User: The target is a bacterial SCP2 domain-containing protein: MEREELKEKIREKFVKSMRAPLKAIPLWMEAIGVGVFIAQIVDAHPNFKERLGEIDDKVFMFEAMDIGKKFFLHIKDREVKVVPHMLRTPDVEMRGEVKVLVDVLTGKEDPDTVFFSRKLEISGDTAVAIHFKNILAGLG
The starting minibinder is: MEVLKLPGLELELDEDEDGIYAFLTFRMGNVIVETDIYVEKPDPELKEELFEFARDLYKFIRAYEKSQ

Computed backbone of the complex, before any changes:
């Protein structure tokens, strides 16, 4: 199964589980959906799980600039906490269009390719950013 | 304050005079999701619908884990 087909099946399963009245609070449902999506990515990539210990107690911010949404990953003790807000300044920020972010996170695009073509902005702690980028490149 | 607590999932609702706080936390493998929202002047059915959603989410997580 191609990664794009897997992404679409994941989205379809989550959308089908939503109830109509909950559509009245769409921003909260989106945050839950992002969390489920990240969880499925981590579960699908055993090498990523193993390498989580290499980046301990670090905060990553992702911003989908085309839809104006952001979320945070706090990696600590080999666990990933997904939250819509954090008071702590992120160690690394990654910005791009939602498709670029999804393609990088699913291993469909190489982070270096999208970074050097200016489709993905990466800022913050350079050493942490390079390390995380290399872990993401291993998803492919 | 009302709480639904299931293995790896918790929904907490705190109602005040103007609305409802909903705090949801759940685990899928190595990932923990925490998110909250405050809803002003909610429809009377919102609390029941939030609990039903949390139960449906729990069932989804359990089905997903079984398919792995």
């Amino acid at each position: 199964m191609e990664r794009e087909e897997l992404k679409e099946k994941i989205r379809e399963k989550f959308v089908k589980s939503m109830r109509a009245p909950l559509k009245a609070i769409p921003l909260w449902m989106e945050a839950i959906g992002v969390g489920v999506f990240i969880a499925q990515i981590v579960d699908a990539h055993p090498n990523f799980k193993e390498r989580l210990g290499e980046i301990d107690d670090k905060v990553f911010m992702f911003e989908a600039m085309d839809i104006g949404k952001k979320f945070f990953l706090h990696i600590k003790d080999r666990e990933v906490k997904v939250v819509p807000h954090m008071l702590r300044t992120p160690d690394v920020e990654m910005r791009g269009e939602v498709k670029v972010l999804v393609d990088v996170l699913t291993g469909k695009e190489d982070p270096d390719t999208v970074f050097f073509s200016r489709k993905l902005e990466i800022s913050g702690d350079t050493a942490v950013a390079i390390h995380f980028k290399n872990i993401l490149a291993g998803l492919g | 304050m009302e709480v639904l607590k299931l293995p790896g999932l918790e929904l907490e609702l705190d109602e005040d005079e103007d609305g409802i706080y909903a705090f949801l936390t759940f685990r899928m493998g190595n990932v923990i999701v925490e998110t909250d929202i405050y809803v002003e002047k909610p429809d009377p059915e919102l609390k029941e619908e939030l609990f039903e959603f949390a139960r449906d989410l729990y069932k989804f997580i359990r089905a997903y884990e079984k398919s792995q």
Where do they meet?

Reply: All structures and outcomes here are computed predictions, plausible but not confirmed by measurement. The binder's fourth strand pairs with the target's strand at Val80 and Val82. Its sheet and helix cover a hydrophobic helical face of the target that includes Trp28, Ile32, Val36 and Ala39. Each trial is compared with the parent, the best design so far.

User: Would the Glu49→Phe variant bind weaker than the parent, or stronger?

Reply: Probably neither; they are predicted to be roughly equal. On the binder's helix, Glu49 only grazes target Leu22, while phenylalanine rests on target Met29. Two strand residues lose interactions with target Trp28, perhaps offsetting that. The edit is not kept.

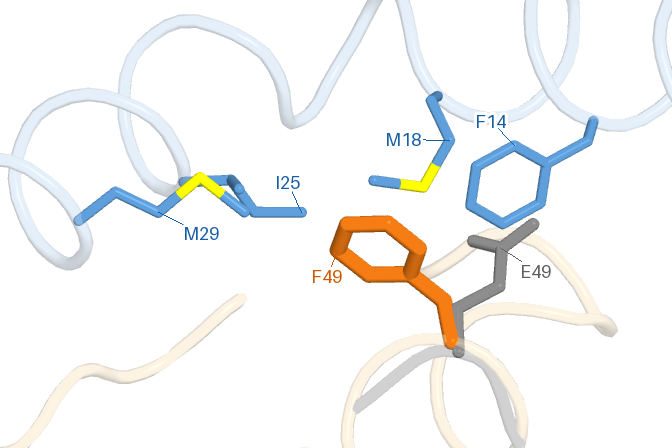
Glu49→Phe near target Ile25 and Met29, with the old side chain gray, the new one orange and target residues blue. The close-ups each come from a single predicted structure, whose polar contacts are dashed; a bond that most other predictions lack is treated as absent in the text.

User: Evaluate the effect of Tyr64→Leu on affinity.

Reply: No discernible effect is predicted, so the parent stays. The helix tyrosine lies against target Gln40 and hydrogen-bonds to Asp43, whereas leucine merely brushes the surface. That hydrogen bond appears dispensable here.

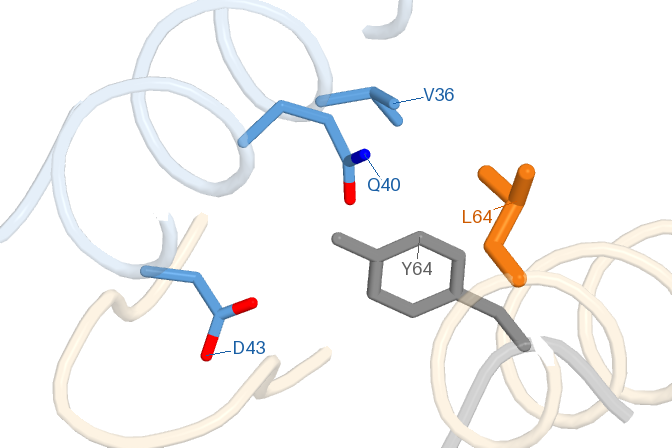
Tyr64→Leu beside target Val36, Gln40 and Asp43.

User: Gain, loss or no change from Asn30→Gln?

Reply: No change is predicted, and asparagine stays. The longer loop side chain reaches target Lys49, but both amides bond to the backbone of target Arg78, and the main-chain bond to target Val80 persists.

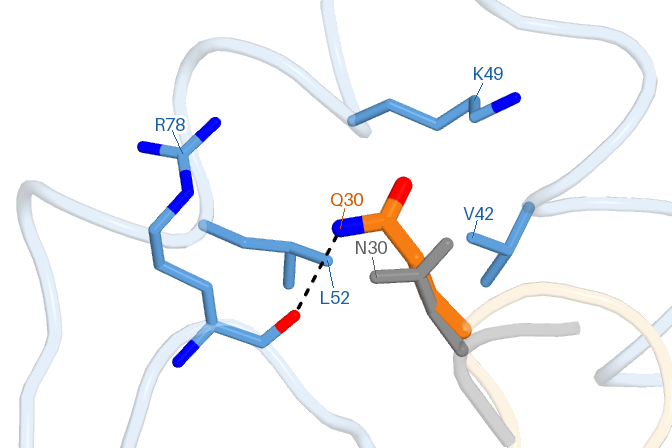
Asn30→Gln beside target Lys49 and Arg78.

User: Would Ile37→Phe be an affinity-maturing edit?

Reply: No, predicted affinity stays flat, and the edit is dropped. On the fourth strand, isoleucine touches target Ile25 and Trp28. Phenylalanine, despite its size, keeps only Trp28.

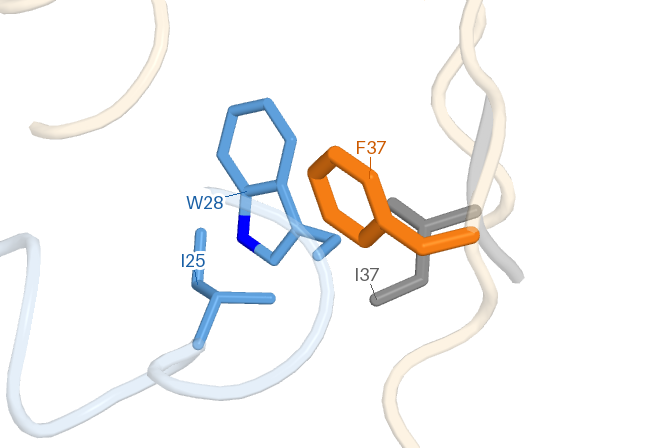
Ile37→Phe beside target Ile25 and Trp28.

User: Would Ile32→Asn/Thr35→Phe/Asp36→Met bind weaker or stronger?

Reply: Far weaker, by prediction, so the parent stays. In its fourth strand, Ile32 pairs with the target's strand, Thr35 fits against target Trp28, Ile32 and Pro84, and Asp36 skims that tryptophan. The variant cannot be placed reliably. Crowding by Phe35 is plausible, but no edit is isolated.

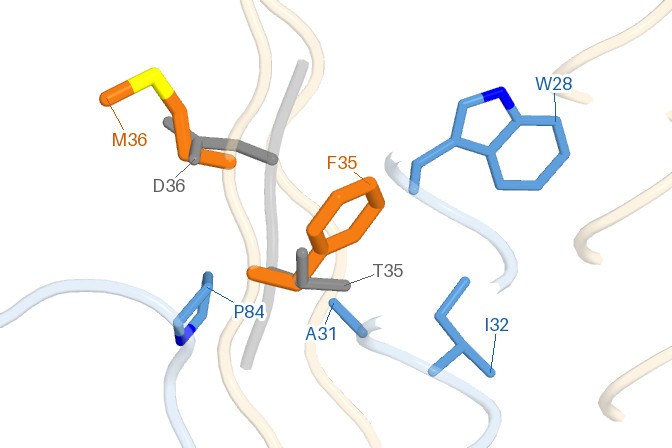
Thr35→Phe/Asp36→Met near target Trp28, Ile32 and Pro84.

User: How does Met1→Pro/Thr35→Ala/Ile37→Ser affect affinity?

Reply: Predicted affinity increases greatly, and this becomes the parent. Binder position 1 has no lasting contact either way. Ala35 still touches target Trp28 and Ile32, and the backbones of binder Ala35 and Ala22 now hydrogen-bond to that tryptophan. Ser37 stays against it too, while binder Val39 takes over target Ile25. Smaller side chains may let Trp28 settle closer to the sheet, though no single edit can take the credit.

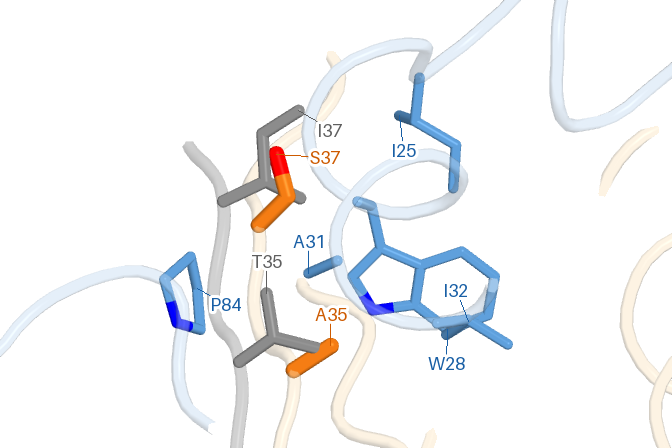
Thr35→Ala/Ile37→Ser near target Ile25, Trp28 and Ile32.

User: Gain, loss or no change from Leu50→Ser/Lys59→Glu/Ala63→Glu?

Reply: A large predicted loss, so none is kept. All three sit on the binder's helix. Leu50 covers target Pro21, Ile25 and Trp28, but serine reaches only Trp28. Positions 59 and 63 lose touch with target Ile10. Reduced hydrophobic packing may be responsible.

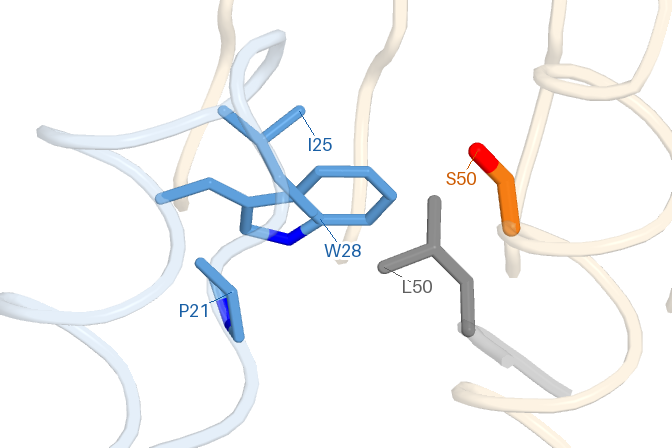
Leu50→Ser beside target Pro21, Ile25 and Trp28.

User: Would Phe53→Tyr mature affinity?

Reply: No, it sharply erodes predicted affinity and is discarded. From the binder's helix, Phe53 nestles among target Phe14, Ser17, Met18, Pro21, Trp28, Met29 and Ile32. Tyrosine picks up target Leu22 but loses Phe14, Ser17 and both methionines. This mostly nonpolar pocket probably accommodates a hydroxyl poorly.

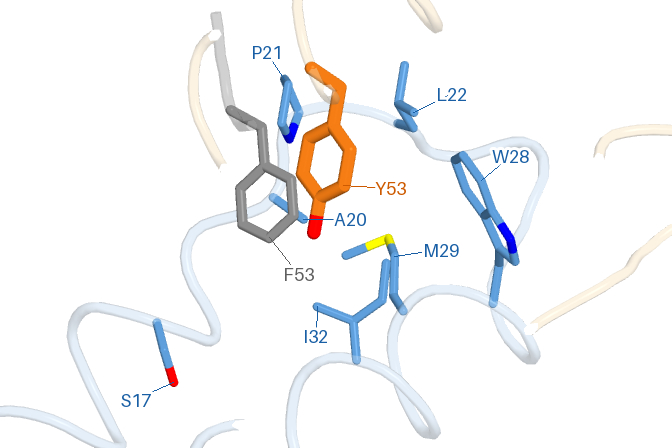
Phe53→Tyr among target Pro21, Leu22, Trp28 and Ile32.

User: Is Leu4→Phe/Leu24→Val/Glu49→Phe weaker or stronger than the parent?

Reply: Much weaker, as modelled, and the parent stands. Binder position 4 stays off the target, and Phe49 trades target Ala20 for Ser17 and Met29. On the third strand, Val24 still meets target Trp28 and Ile32, but nearby Ala22 loses its hydrogen bond. Valine may fill the space less well, though the edits cannot be separated.

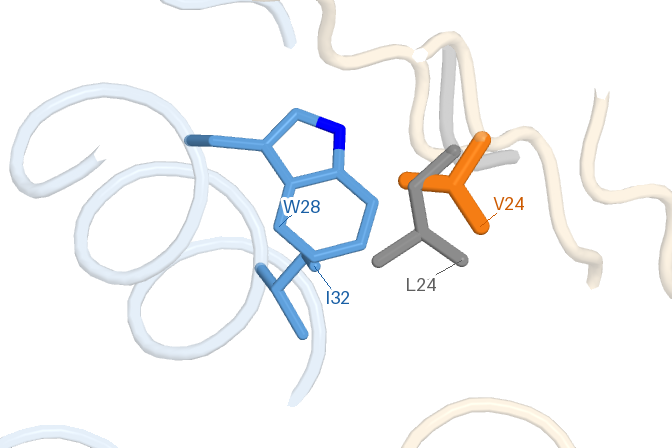
Leu24→Val beside target Trp28 and Ile32.

User: Evaluate Leu11→Tyr/Ala22→Leu/Val31→Phe.

Reply: Predicted affinity decreases steeply, so the set is dropped. In the parent's sheet, Leu11 and Ala22 touch target Trp28, and Val31 meets target Ile38, Ala39 and Val42. Every replacement is larger, suggesting overcrowding, but no dependable arrangement emerges to confirm it.

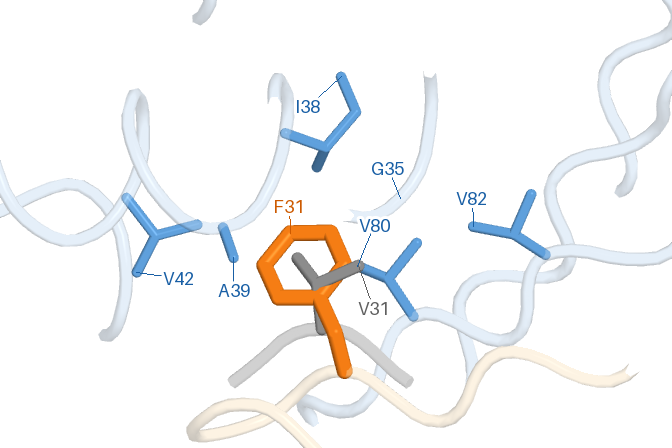
Val31→Phe near target Ile38, Ala39 and Val42.

User: Gain, loss or no change from Ala22→Phe/Ile32→Leu/Tyr64→His?

Reply: A predicted loss, leaving the parent in place. Binder Leu32 preserves the strand pairing, and His64 still bonds to target Asp43, though without tyrosine's packing. Phe22 reaches target Ile25 but gives up the backbone bond to Trp28. Either sacrifice could contribute.

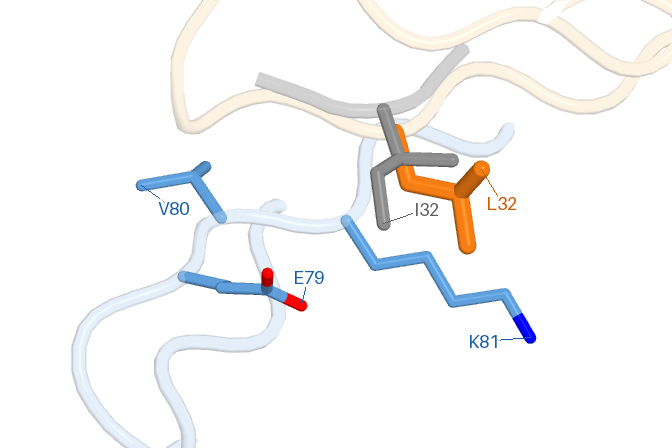
Binder Ile32→Leu beside target Glu79, Val80 and Lys81.

User: Would Ala22→Leu/Val31→Met/Glu49→Arg count as affinity-maturing?

Reply: No, computed affinity erodes badly, and none is kept. Leu22 loses the backbone bond to target Trp28, Met31 swaps target Ile38 for Val80, and Arg49 leaves target Ala20. The binder shifts, breaking its Asn30 bonds to target Arg78 and Val80. Added bulk on the sheet may displace it.

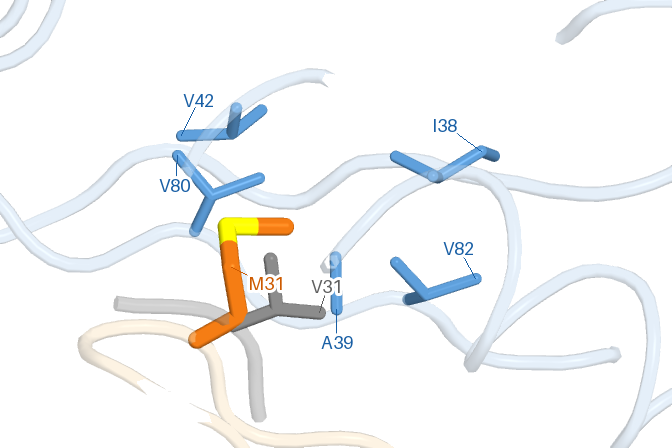
Val31→Met near target Ile38, Val42 and Val80.

User: Would Leu50→Ser alone bind weaker or stronger?

Reply: Far weaker is the prediction, so leucine stays. Serine again loses target Pro21 and Ile25, and binder Ala22 loses its bond to target Trp28. This edit alone could account for the earlier helix triple's loss, probably by uncovering a hydrophobic patch.

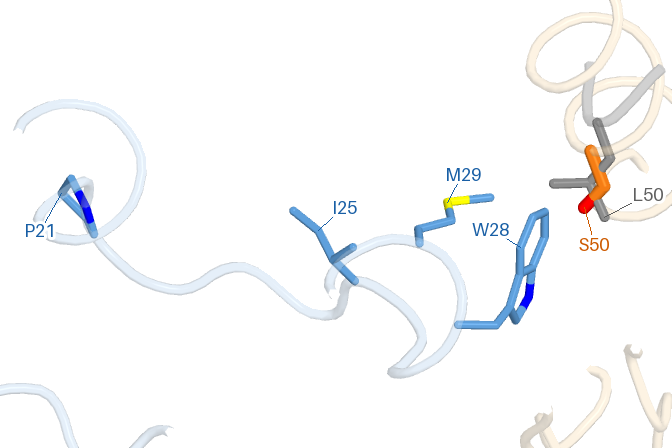
Leu50→Ser near target Pro21, Ile25, Trp28 and Met29.

User: What does Ala63→Glu alone do to affinity?

Reply: Nothing discernible in the predictions, and it is not kept. Like alanine, glutamate touches target Ile10, and it adds Lys7 and a salt bridge to target Arg3. Exposed charge pairs often yield little, because water already solvates them well.

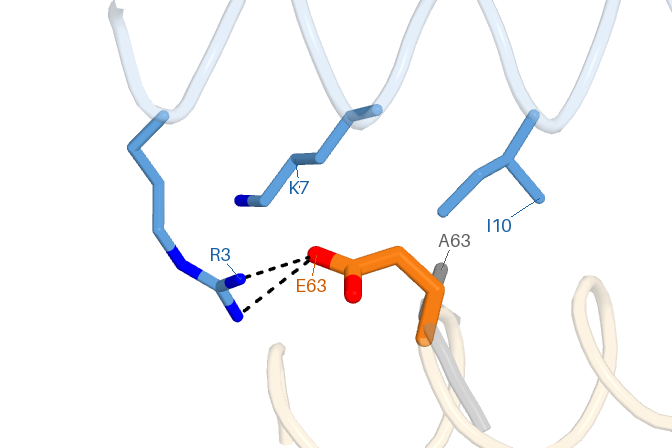
Ala63→Glu beside target Arg3, Lys7 and Ile10.

User: Gain, loss or no change from Asn30→Leu/Ile32→Gln/Glu52→Gln?

Reply: A heavy loss is expected, so the parent stays. Strand pairing survives, but Leu30 cannot make asparagine's bond to target Arg78, and Gln32 no longer leans on target Lys81. On the helix, neutral Gln52 forfeits the salt bridge to target Lys13. Their separate costs are unknown.

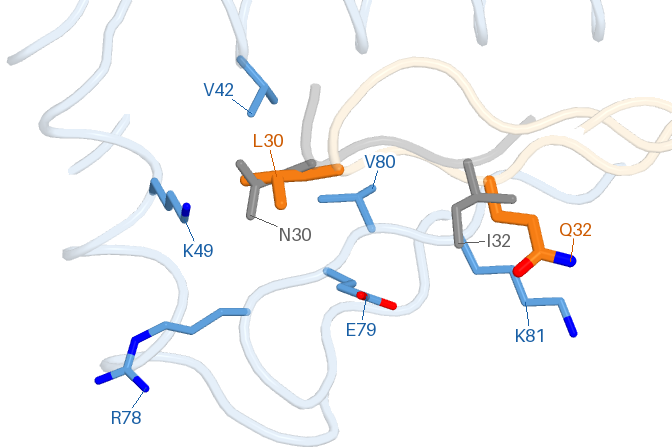
Asn30→Leu/Ile32→Gln near target Lys49, Arg78 and Lys81.

User: Does Arg27→Ser/Glu52→Met/Phe53→Ser mature affinity?

Reply: No, predicted affinity erodes severely, and the set is discarded. All three positions disengage, removing salt bridges to target Glu79 and Lys13 and vacating the phenylalanine's pocket. Given the tyrosine result, that pocket is a likely contributor.

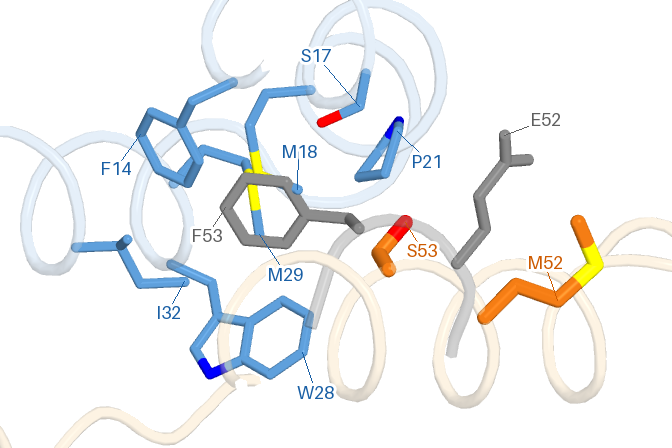
Phe53→Ser/Glu52→Met near target Phe14, Met18 and Trp28.

User: Would Val3→Ile bind weaker or stronger?

Reply: Much weaker, according to the predictions, so valine stays. Neither residue on the first strand holds a contact with the target. Binder Val31 trades target Val42 for Gly35, but the contacts do not explain so large a drop.

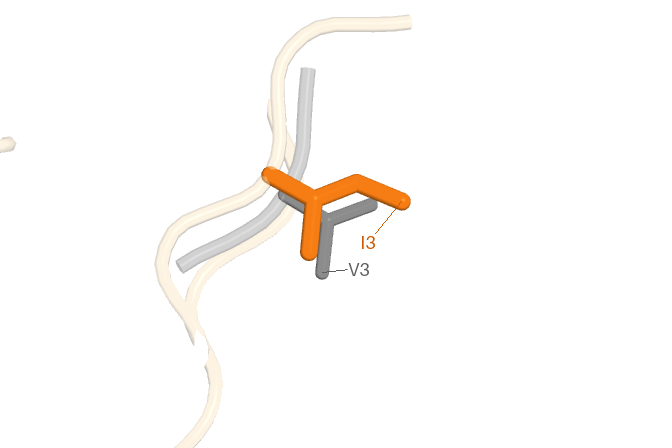
Val3→Ile, with no target residue close enough to draw.

User: Evaluate the effect of Met28→Lys.

Reply: Modelled affinity decreases sharply, and the edit is dropped. From the third strand, methionine lies on target Val36 and Ala39. Lysine meets target Asp43 instead, the binder shifts, and its Phe26 leaves target Ile32. The nonpolar patch probably disfavors a buried charge.

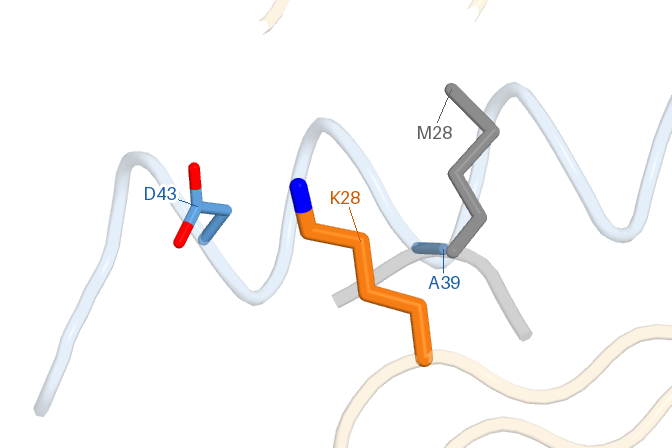
Binder Met28→Lys near target Ala39 and Asp43.

User: Gain, loss or no change from Phe60→Met?

Reply: A predicted gain, and the edit is kept. On the helix, methionine retains phenylalanine's contacts with target Arg11 and Phe14 and adds Ile10, which binder Ala63 releases. A flexible chain may follow this surface better than a rigid ring.

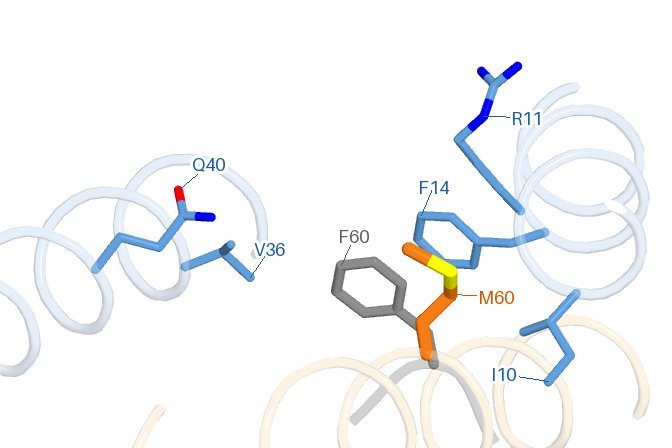
Phe60→Met beside target Ile10, Arg11 and Phe14.

User: Which design is best overall?

Reply: The one carrying Met1→Pro/Thr35→Ala/Ile37→Ser/Phe60→Met, predicted to bind far better than the start: PEVLKLPGLELELDEDEDGIYAFLTFRMGNVIVEADSYVEKPDPELKEELFEFARDLYKMIRAYEKSQ

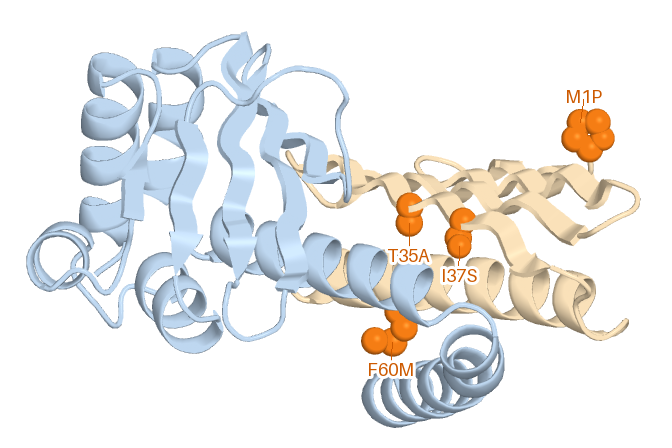
The final complex, with the target pale blue, the binder pale orange and side chains that differ from the start as orange spheres.

User: What does this target want from a binder?

Reply: The predictions favor a close fit around target Trp28, with small residues at binder positions 22, 35 and 37 and backbone hydrogen bonds from the first two, though that evidence comes mostly from combined edits. On the binder's helix they favor hydrophobic side chains: Leu50 over target Pro21 and Ile25, Phe53 in the neighboring pocket, and Met60 against target Ile10 and Phe14.

The favored sheet lays nonpolar Leu24, Phe26, Met28 and Val31 along the target's helix, while the backbone of binder positions 30, 32 and 34 pairs with target Val80 and Val82. Salt bridges flank this core, but their individual value is unproven, and adding one at position 63 brings no predicted benefit.

The predictions argue against serine at 50, a hydroxyl at 53, lysine at 28 and, less certainly, extra bulk at 22, 31 or 35. They also disfavor isoleucine at 3, so even a conservative edit away from the interface needs checking.